Engineer: The site on this archaeal BFN domain-containing protein is an oily patch spanning a helix and neighbouring strands, bordered by arginines and aspartates. How does a 68-residue minibinder cover the grease and accommodate the charges?

The target sequence is: MNGIILPVTIKGVYLIEKAGSPIPLVLLEDDAKRIMPIYIGLSEAISINAALNHEIPPRPMTHDLFISLLERTSSTIDDILIDELNNGVYYARMSVSMDGRQFELDARPSDCIAIALRCNAPIHVRESVLSEAIVTKEELEGILSLDNYLS

The starting binder is: MSEEEEREEFEERMQRIAERMLQSPDFTESQVDLIYRFFQVLMSEGASISIIEALLEALEAEVEEDEQ

Here is the predicted structure of the unmutated complex.
Amino acid sequence: MNGIILPVTIKGVYLIEKAGSPIPLVLLEDDAKRIMPIYIGLSEAISINAALNHEIPPRPMTHDLFISLLERTSSTIDDILIDELNNGVYYARMSVSMDGRQFELDARPSDCIAIALRCNAPIHVRESVLSEAIVTKEELEGILSLDNYLS
Amino acid sequence: MSEEEEREEFEERMQRIAERMLQSPDFTESQVDLIYRFFQVLMSEGASISIIEALLEALEAEVEEDEQ
């Protein structure tokens, strides 16, 4: 069953306080300015934030290793799709081209995003996922940019 | 070497790589799983021997660098 897929951009990486603990999240935004949060781990948040800032870290990150593996295998990322939300867990996949063939590789959304930003691959979300996950400005009250927190 | 024997050797190398990565603080289980699944997909999609070898050599170099 094919649903509509929507292009999104990464608005940024943030922290929000929940139950006394800061929780990292990435915000995705579609063309209609609807906002979808994905809660992630701190190491994933740092990796996505580094890619957003076009930073070349002094130590390599694991997502940078994956980019080098793509290069060594003459593979490219054509697209990522966040295509399912089930019991609070998001599922994503990367469409990969290698040697004239295309295949899909299942991965966590945070990994897909970190890789897509490094190789400038488009990011899409299935509309049914976006509709379920949209939040209001009020629900995001008190978020803090990861850049401001780490500086 | 037969195609089947080559595939078995590649899988043994990938298993050793994954075991070494899981013992290192530089890699999470999720990251190792992603790399392993990338290997498996390349194998199942019929990537050339030279492509699989390039992947394995790059990964072997990475885990050896951690030891030194």
């Amino acid at each position: 069953m094919n649903g509509i897929i929507l292009p999104v951009t990464i608005k940024g990486v943030y922290l929000i306080e929940k139950a006394g603990s800061p929780i990292p999240l990435v915000l995705l935004e579609d063309d209609a300015k609807r906002i979808m949060p994905i809660y992630i781990g701190l190491s994933e948040a740092i990796s996505i934030n580094a890619a957003l800032n076009h930073e070349i870290p002094p130590r390599p990150m694991t997502h940078d290793l994956f980019i080098s593996l793509l290069e060594r295998t003459s593979s490219t990322i054509d697209d990522i799709l966040i295509d399912e939300l089930n019991n609070g867990v998001y599922y994503a996949r990367m469409s990969v081209s290698m040697d004239g063939r295309q295949f899909e590789l299942d991965a966590r959304p945070s990994d897909c995003i970190a890789i897509a930003l490094r190789c400038n691959a488009p990011i899409h979300v299935r509309e049914s996922v976006l509709s379920e996950a949209i939040v209001t400005k009020e629900e995001l009250e008190g978020i803090l940019s990861l850049d401001n927190y780490l500086s | 070497m037969s195609e089947e024997e080559e595939r078995e050797e590649f899988e043994e190398r990938m298993q050793r790589i994954a075991e070494r990565m899981l013992q290192s603080p530089d890699f999470t289980e999720s990251q190792v799983d992603l790399i392993y699944r990338f290997f498996q997909v390349l194998m199942s999609e019929g990537a050339s021997i030279s492509i699989i070898e390039a992947l394995l050599e790059a990964l072997e170099a990475e885990v050896e660098e951690d030891e030194q």

Analyst: It lays its second and third helices across the patch. The structures and binding changes here are all computed, not measured. Every mutation is in the binder, and each variant is compared with the parent, the best design so far.

Engineer: What happens with Ala47Leu and Ala58Asn?

Analyst: Predicted binding is greatly reduced. In the parent, loop residue Ala47 rests on target Met98, and Ala58 in the third helix meets target Arg72. Larger side chains may not fit, but the variant has no reliable modelled arrangement to show this.

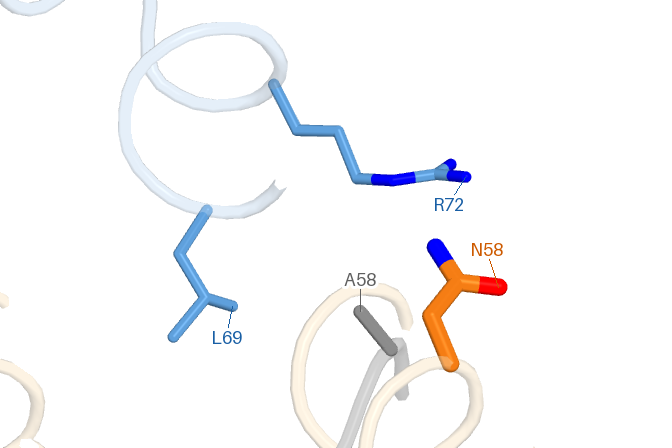
Ala58Asn near target Leu69 and Arg72, with the old side chain gray, the new one orange and target residues blue. Only one of the repeated predictions is pictured each time, with dashes for its possible hydrogen bonds; the description keeps to bonds found in a majority of the models.

Engineer: And Ile35Glu with Glu45Asp, both in the second helix?

Analyst: That ranks far worse. The parent's Ile35 lies against target Leu69, and its Glu45 against target Phe103. Putting a charge beside leucine could be costly, though the model cannot place this variant with confidence.

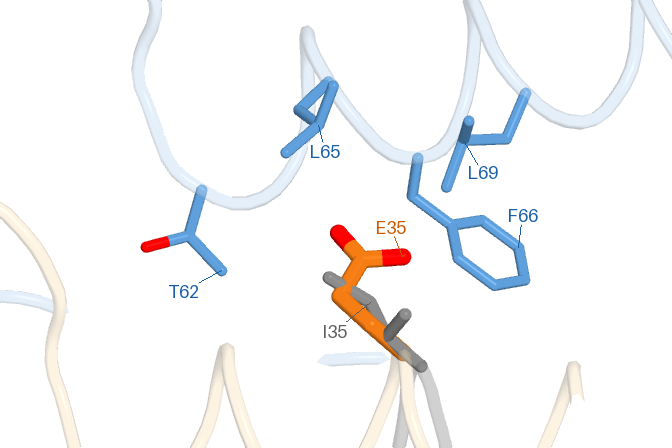
Ile35Glu with target Thr62, Leu65, Phe66 and Leu69.

Engineer: How about Phe38Met and Glu62Arg?

Analyst: Computed binding goes down sharply. Phe38, midway along the second helix, touches target Phe66, Leu70, Phe103 and Leu105. Methionine gains target Leu69 and Thr73 but loses Phe103, while the binder's new Arg62 sits near the like-charged target Arg59. Either the missing ring or repulsion could be responsible.

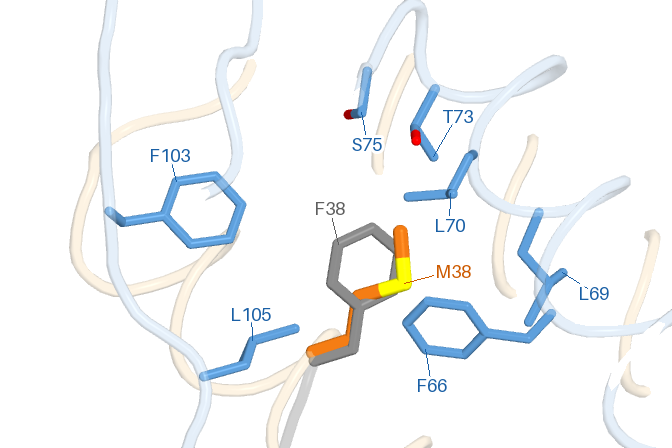
Phe38Met among target Phe66, Leu69, Leu70, Thr73, Phe103 and Leu105.

Engineer: What about Leu55Phe and Glu62Tyr in the third helix?

Analyst: Predicted binding is improved, and both mutations enter the parent. Phe55 keeps leucine's target partners, Leu69 and Thr73. Where Glu62 touched only target Leu65, tyrosine also reaches target Arg59 and Pro60 and hydrogen-bonds to the proline's backbone. A ring with a polar tip plausibly suits this edge, although the pair shares the credit.

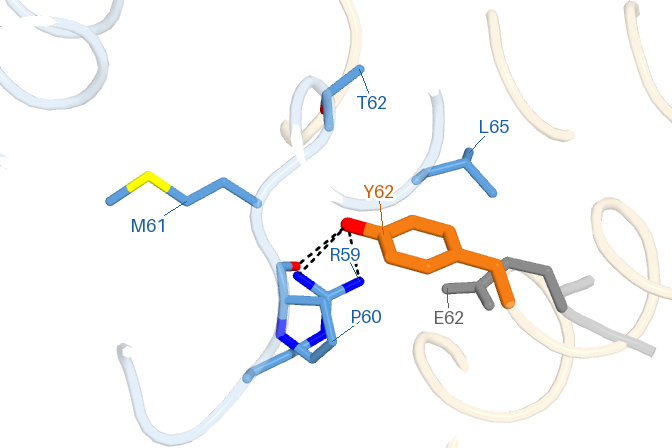
Glu62Tyr beside target Arg59, Pro60, Met61, Thr62 and Leu65.

Engineer: Where do Val41Ala and Leu59His leave it?

Analyst: The variant ranks far below the parent. Val41 in the second helix covers target Phe103, and Leu59 in the third meets target Leu65. Shrinking one and making the other polar may weaken both contacts, but no dependable structure emerges.

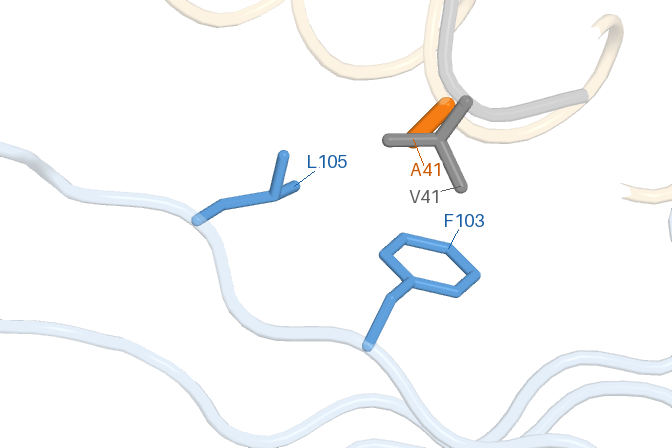
Val41Ala near target Phe103 and Leu105.

Engineer: And Arg37Lys with Ala54Ser?

Analyst: Predicted binding is essentially unchanged, so the parent stays. Arg37 in the second helix hydrogen-bonds to the backbone of target Asp106, which lysine only grazes. Ser54 in the third helix adds hydrogen bonding to target Arg72, where alanine simply rested. These changes may cancel, or both may matter little.

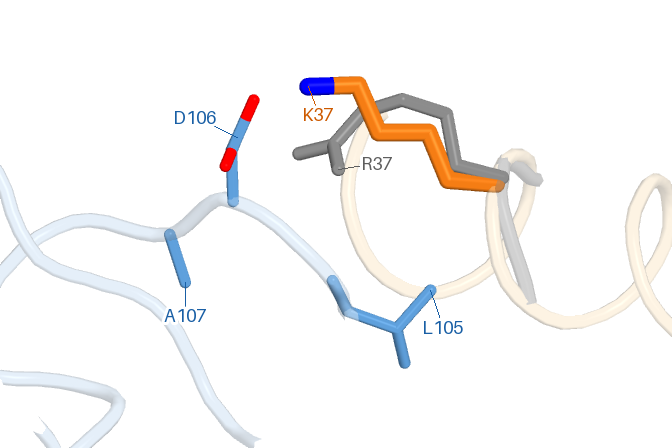
Arg37Lys beside target Leu105, Asp106 and Ala107.

Engineer: What do Ala47Gly and Leu59Phe do?

Analyst: Computed binding drops steeply. Glycine nearly loses alanine's contact with target Met98. Phe59 still meets target Leu65, but the binder's Phe27 no longer does, and its Asp66 stops resting on target Arg59. The ring might displace neighbours, or glycine might loosen the loop.

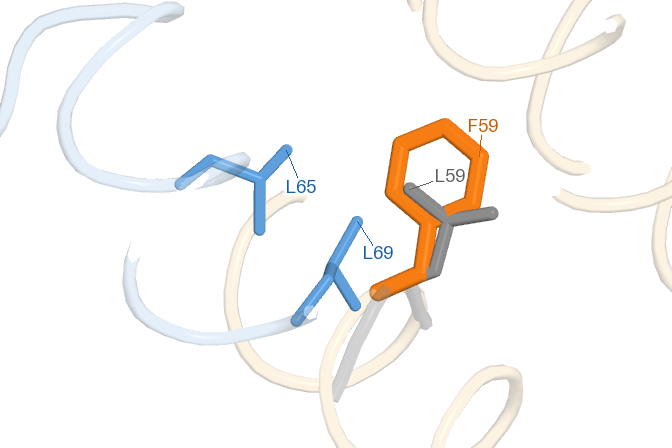
Leu59Phe next to target Leu65 and Leu69.

Engineer: How do Arg37Ala and Gly46Ala fare?

Analyst: They rank level with the parent. Ala37 gives up the hydrogen bond to target Asp106, and loop position 46 only brushes target Arg101 either way. That hydrogen bond appears dispensable.

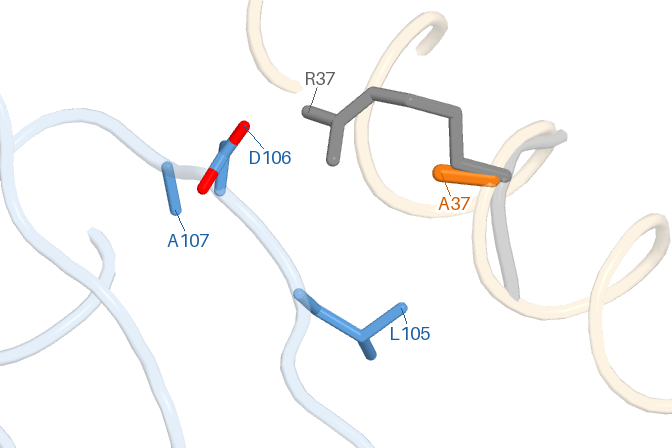
Arg37Ala with target Leu105, Asp106 and Ala107.

Engineer: And Glu9Ala with Asp26Glu?

Analyst: There is no real change in predicted binding. Position 9, in the first helix, has no lasting target contact with either residue. Loop position 26 loses a backbone hydrogen bond to target Thr62, while the binder's Gln31 gains a bond to that threonine, perhaps compensating.

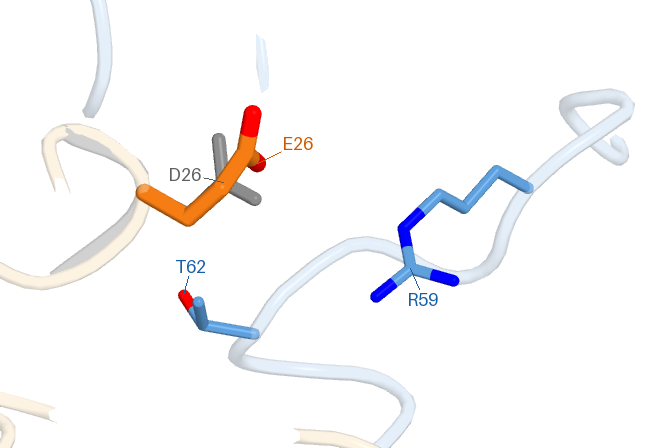
Asp26Glu near target Arg59 and Thr62.

Engineer: What comes of Gln31His and Phe38Leu?

Analyst: This variant ranks much worse. His31, early in the second helix, preserves glutamine's contact with target Thr62 and hydrogen bond to target Asp111. Leu38 retains target Phe66, Phe103 and Leu105 but loses Leu69 and Leu70. I suspect leucine is too small to span the patch, though histidine may contribute.

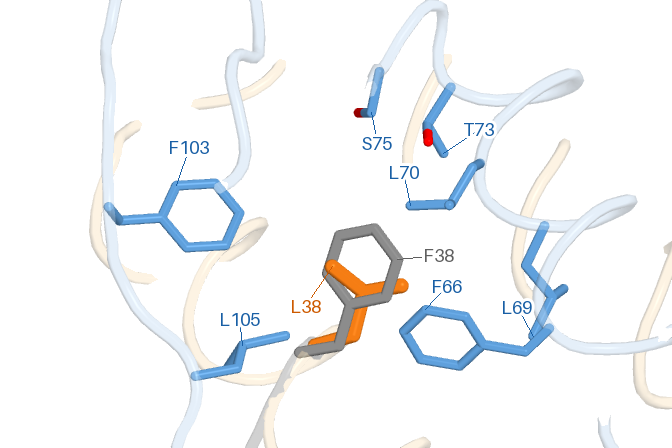
Phe38Leu among target Phe66, Leu69, Leu70, Phe103 and Leu105.

Engineer: What about Glu45Leu and Asp66Leu?

Analyst: Computed binding goes up, and this becomes the parent. At the end of the second helix, Leu45 keeps the backbone hydrogen bond to target Arg101 and adds contact with target Phe103. Near the binder's C-terminus, Leu66 still lies against target Arg59 but forfeits aspartate's salt bridge. Exposed salt bridges often contribute little, so extra nonpolar contact may outweigh that loss. Neither mutation is assessed alone.

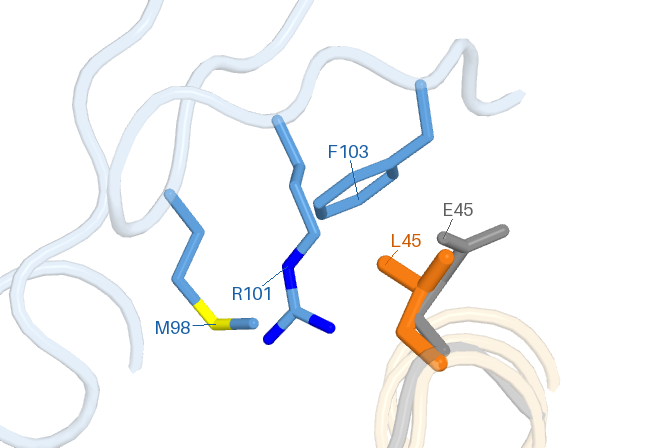
Glu45Leu beside target Met98, Arg101 and Phe103.

Engineer: And Phe38Tyr with Ala54Ser?

Analyst: The ranking holds steady. Tyrosine keeps all of phenylalanine's partners and adds a hydrogen bond to target Thr73. Ser54 bonds to target Arg72, which alanine now scarcely reaches. The new bonds may only repay the cost of taking hydroxyls out of water.

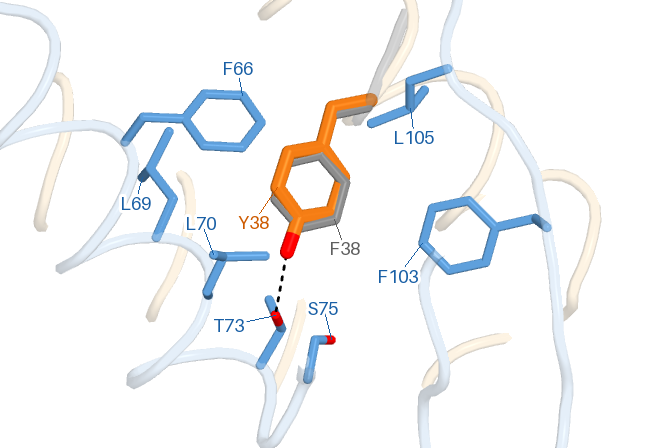
Phe38Tyr among target Phe66, Leu69, Leu70, Thr73, Phe103 and Leu105.

Engineer: How does it respond to Arg37Gln and Leu59Ala?

Analyst: Predicted binding stays about the same. Glutamine reproduces arginine's backbone bond to target Asp106, while Ala59 largely lets go of target Leu65. The binder's Leu59 seems to carry little of the interface.

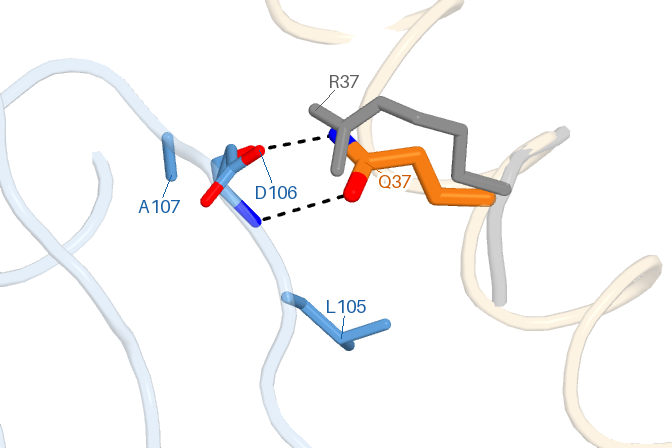
Arg37Gln beside target Leu105, Asp106 and Ala107.

Engineer: What about Leu34Gln and Ala58Val?

Analyst: Predicted binding is reduced. Leu34, in the second helix, nestles among target Phe66, Met94, Leu105 and Ala107. Glutamine loses Met94 and Leu105, and the binder's Arg37 releases target Asp106. Val58 keeps target Arg72 and adds Leu69. An amide in an oily pocket is the likelier liability, but valine could also crowd the interface.

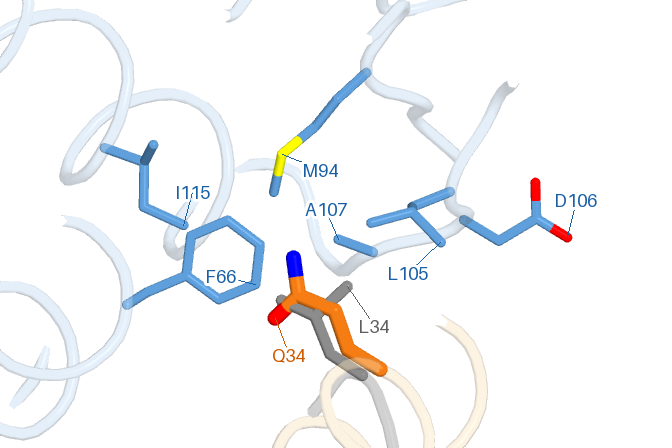
Leu34Gln among target Phe66, Met94, Leu105, Ala107 and Ile115.

Engineer: And Arg37Glu with Leu45Phe?

Analyst: Computed binding hardly moves. Glu37 keeps the backbone bond to target Asp106 despite their like charges. Phe45 retains leucine's contacts and spreads onto target Met98 and Arg101. Better packing could be offsetting repulsion, or both effects could be small.

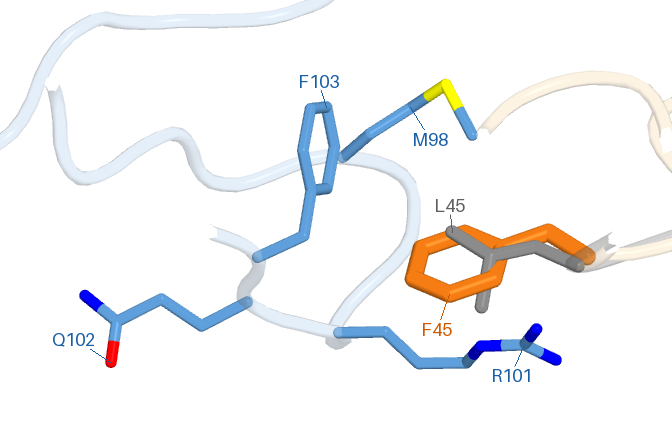
Leu45Phe with target Met98, Arg101, Gln102 and Phe103.

Engineer: What happens with Arg37His and Leu59Val?

Analyst: It ranks about equal to the parent. His37 exchanges the bond to target Asp106 for contact with target Leu105, and Val59 shifts from target Leu65 to Leu69. Both positions again look accommodating toward these residues.

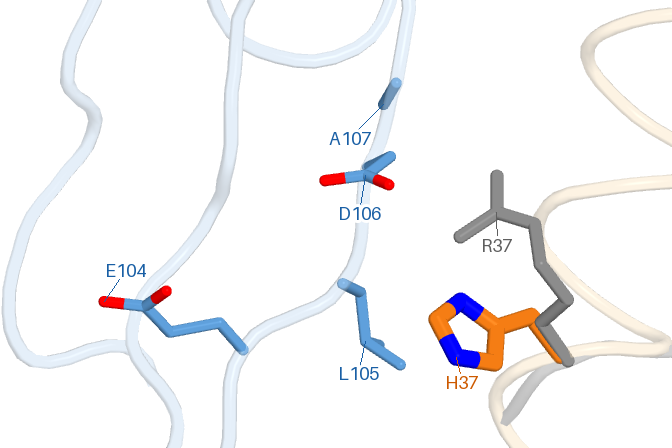
Arg37His near target Glu104, Leu105, Asp106 and Ala107.

Engineer: How about Arg37Lys with Leu42Trp?

Analyst: Predicted binding is heavily reduced. Lys37 again slips away from target Asp106. In the second helix, Leu42 touches target Met98, and tryptophan adds target Thr73 and Phe103. Lysine was tolerated earlier, so suspicion falls on tryptophan's bulk, although the contacts themselves do not explain the drop.

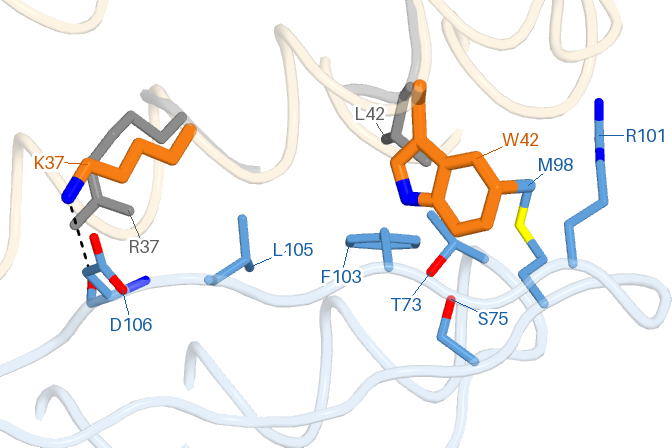
Leu42Trp and Arg37Lys with target Thr73, Met98, Phe103, Leu105 and Asp106.

Engineer: And Phe38Gln with Leu42Asn?

Analyst: That ranks worse. Gln38 holds target Phe66 and Leu105 but loses Leu69, Leu70 and Phe103, while Asn42 trades target Met98 for Thr73. The amides probably cover this hydrophobic surface poorly.

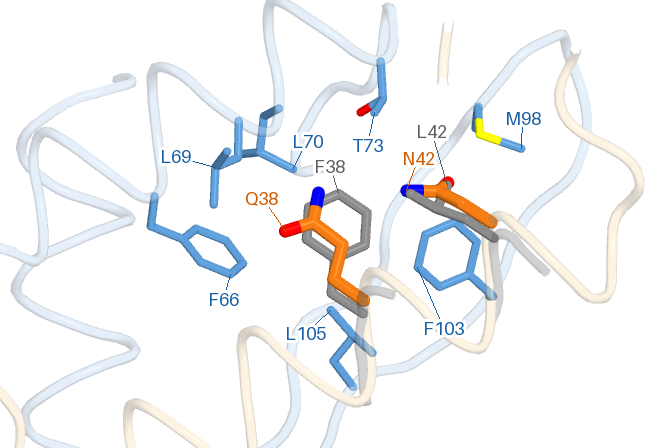
Phe38Gln and Leu42Asn with target Phe66, Leu69, Leu70, Thr73, Met98, Phe103 and Leu105.

Engineer: Which design comes out best overall?

Analyst: The one carrying Glu45Leu, Leu55Phe, Glu62Tyr and Asp66Leu. It ranks far better than the start, and its interface is predicted with confidence.

Its sequence is: MSEEEEREEFEERMQRIAERMLQSPDFTESQVDLIYRFFQVLMSLGASISIIEAFLEALEAYVEELEQ

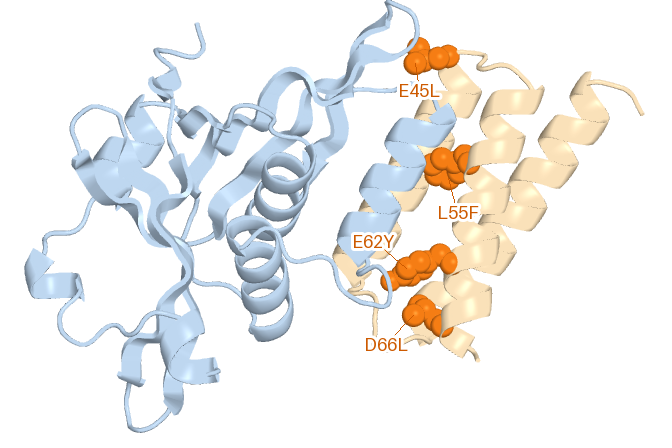
The final complex, with the target pale blue, the binder pale orange and side chains that differ from the start as orange spheres.

Engineer: So what does this target want from a binder?

Analyst: Since the mutations come in pairs, preferences at single positions are inferences. The predictions favor a hydrophobic second helix, with phenylalanine or tyrosine at 38 bridging the target's helix and strands, supported by Leu34, Ile35, Val41 and Leu42. Around that core they favor leucine or phenylalanine at 45, Phe55 over target Leu69 and Thr73, Tyr62 reaching the backbone of target Pro60, and Leu66 against target Arg59.

Binder position 37 accepts varied chemistry, 59 tolerates smaller nonpolar residues, and added hydroxyls at 38 and 54 bring no evident gain. The predictions argue for keeping alanine at 47 and 58, and for avoiding polar replacements in the core, a nonaromatic residue at 38, tryptophan at 42, rings at 59, and a positive charge at 62 facing target Arg59.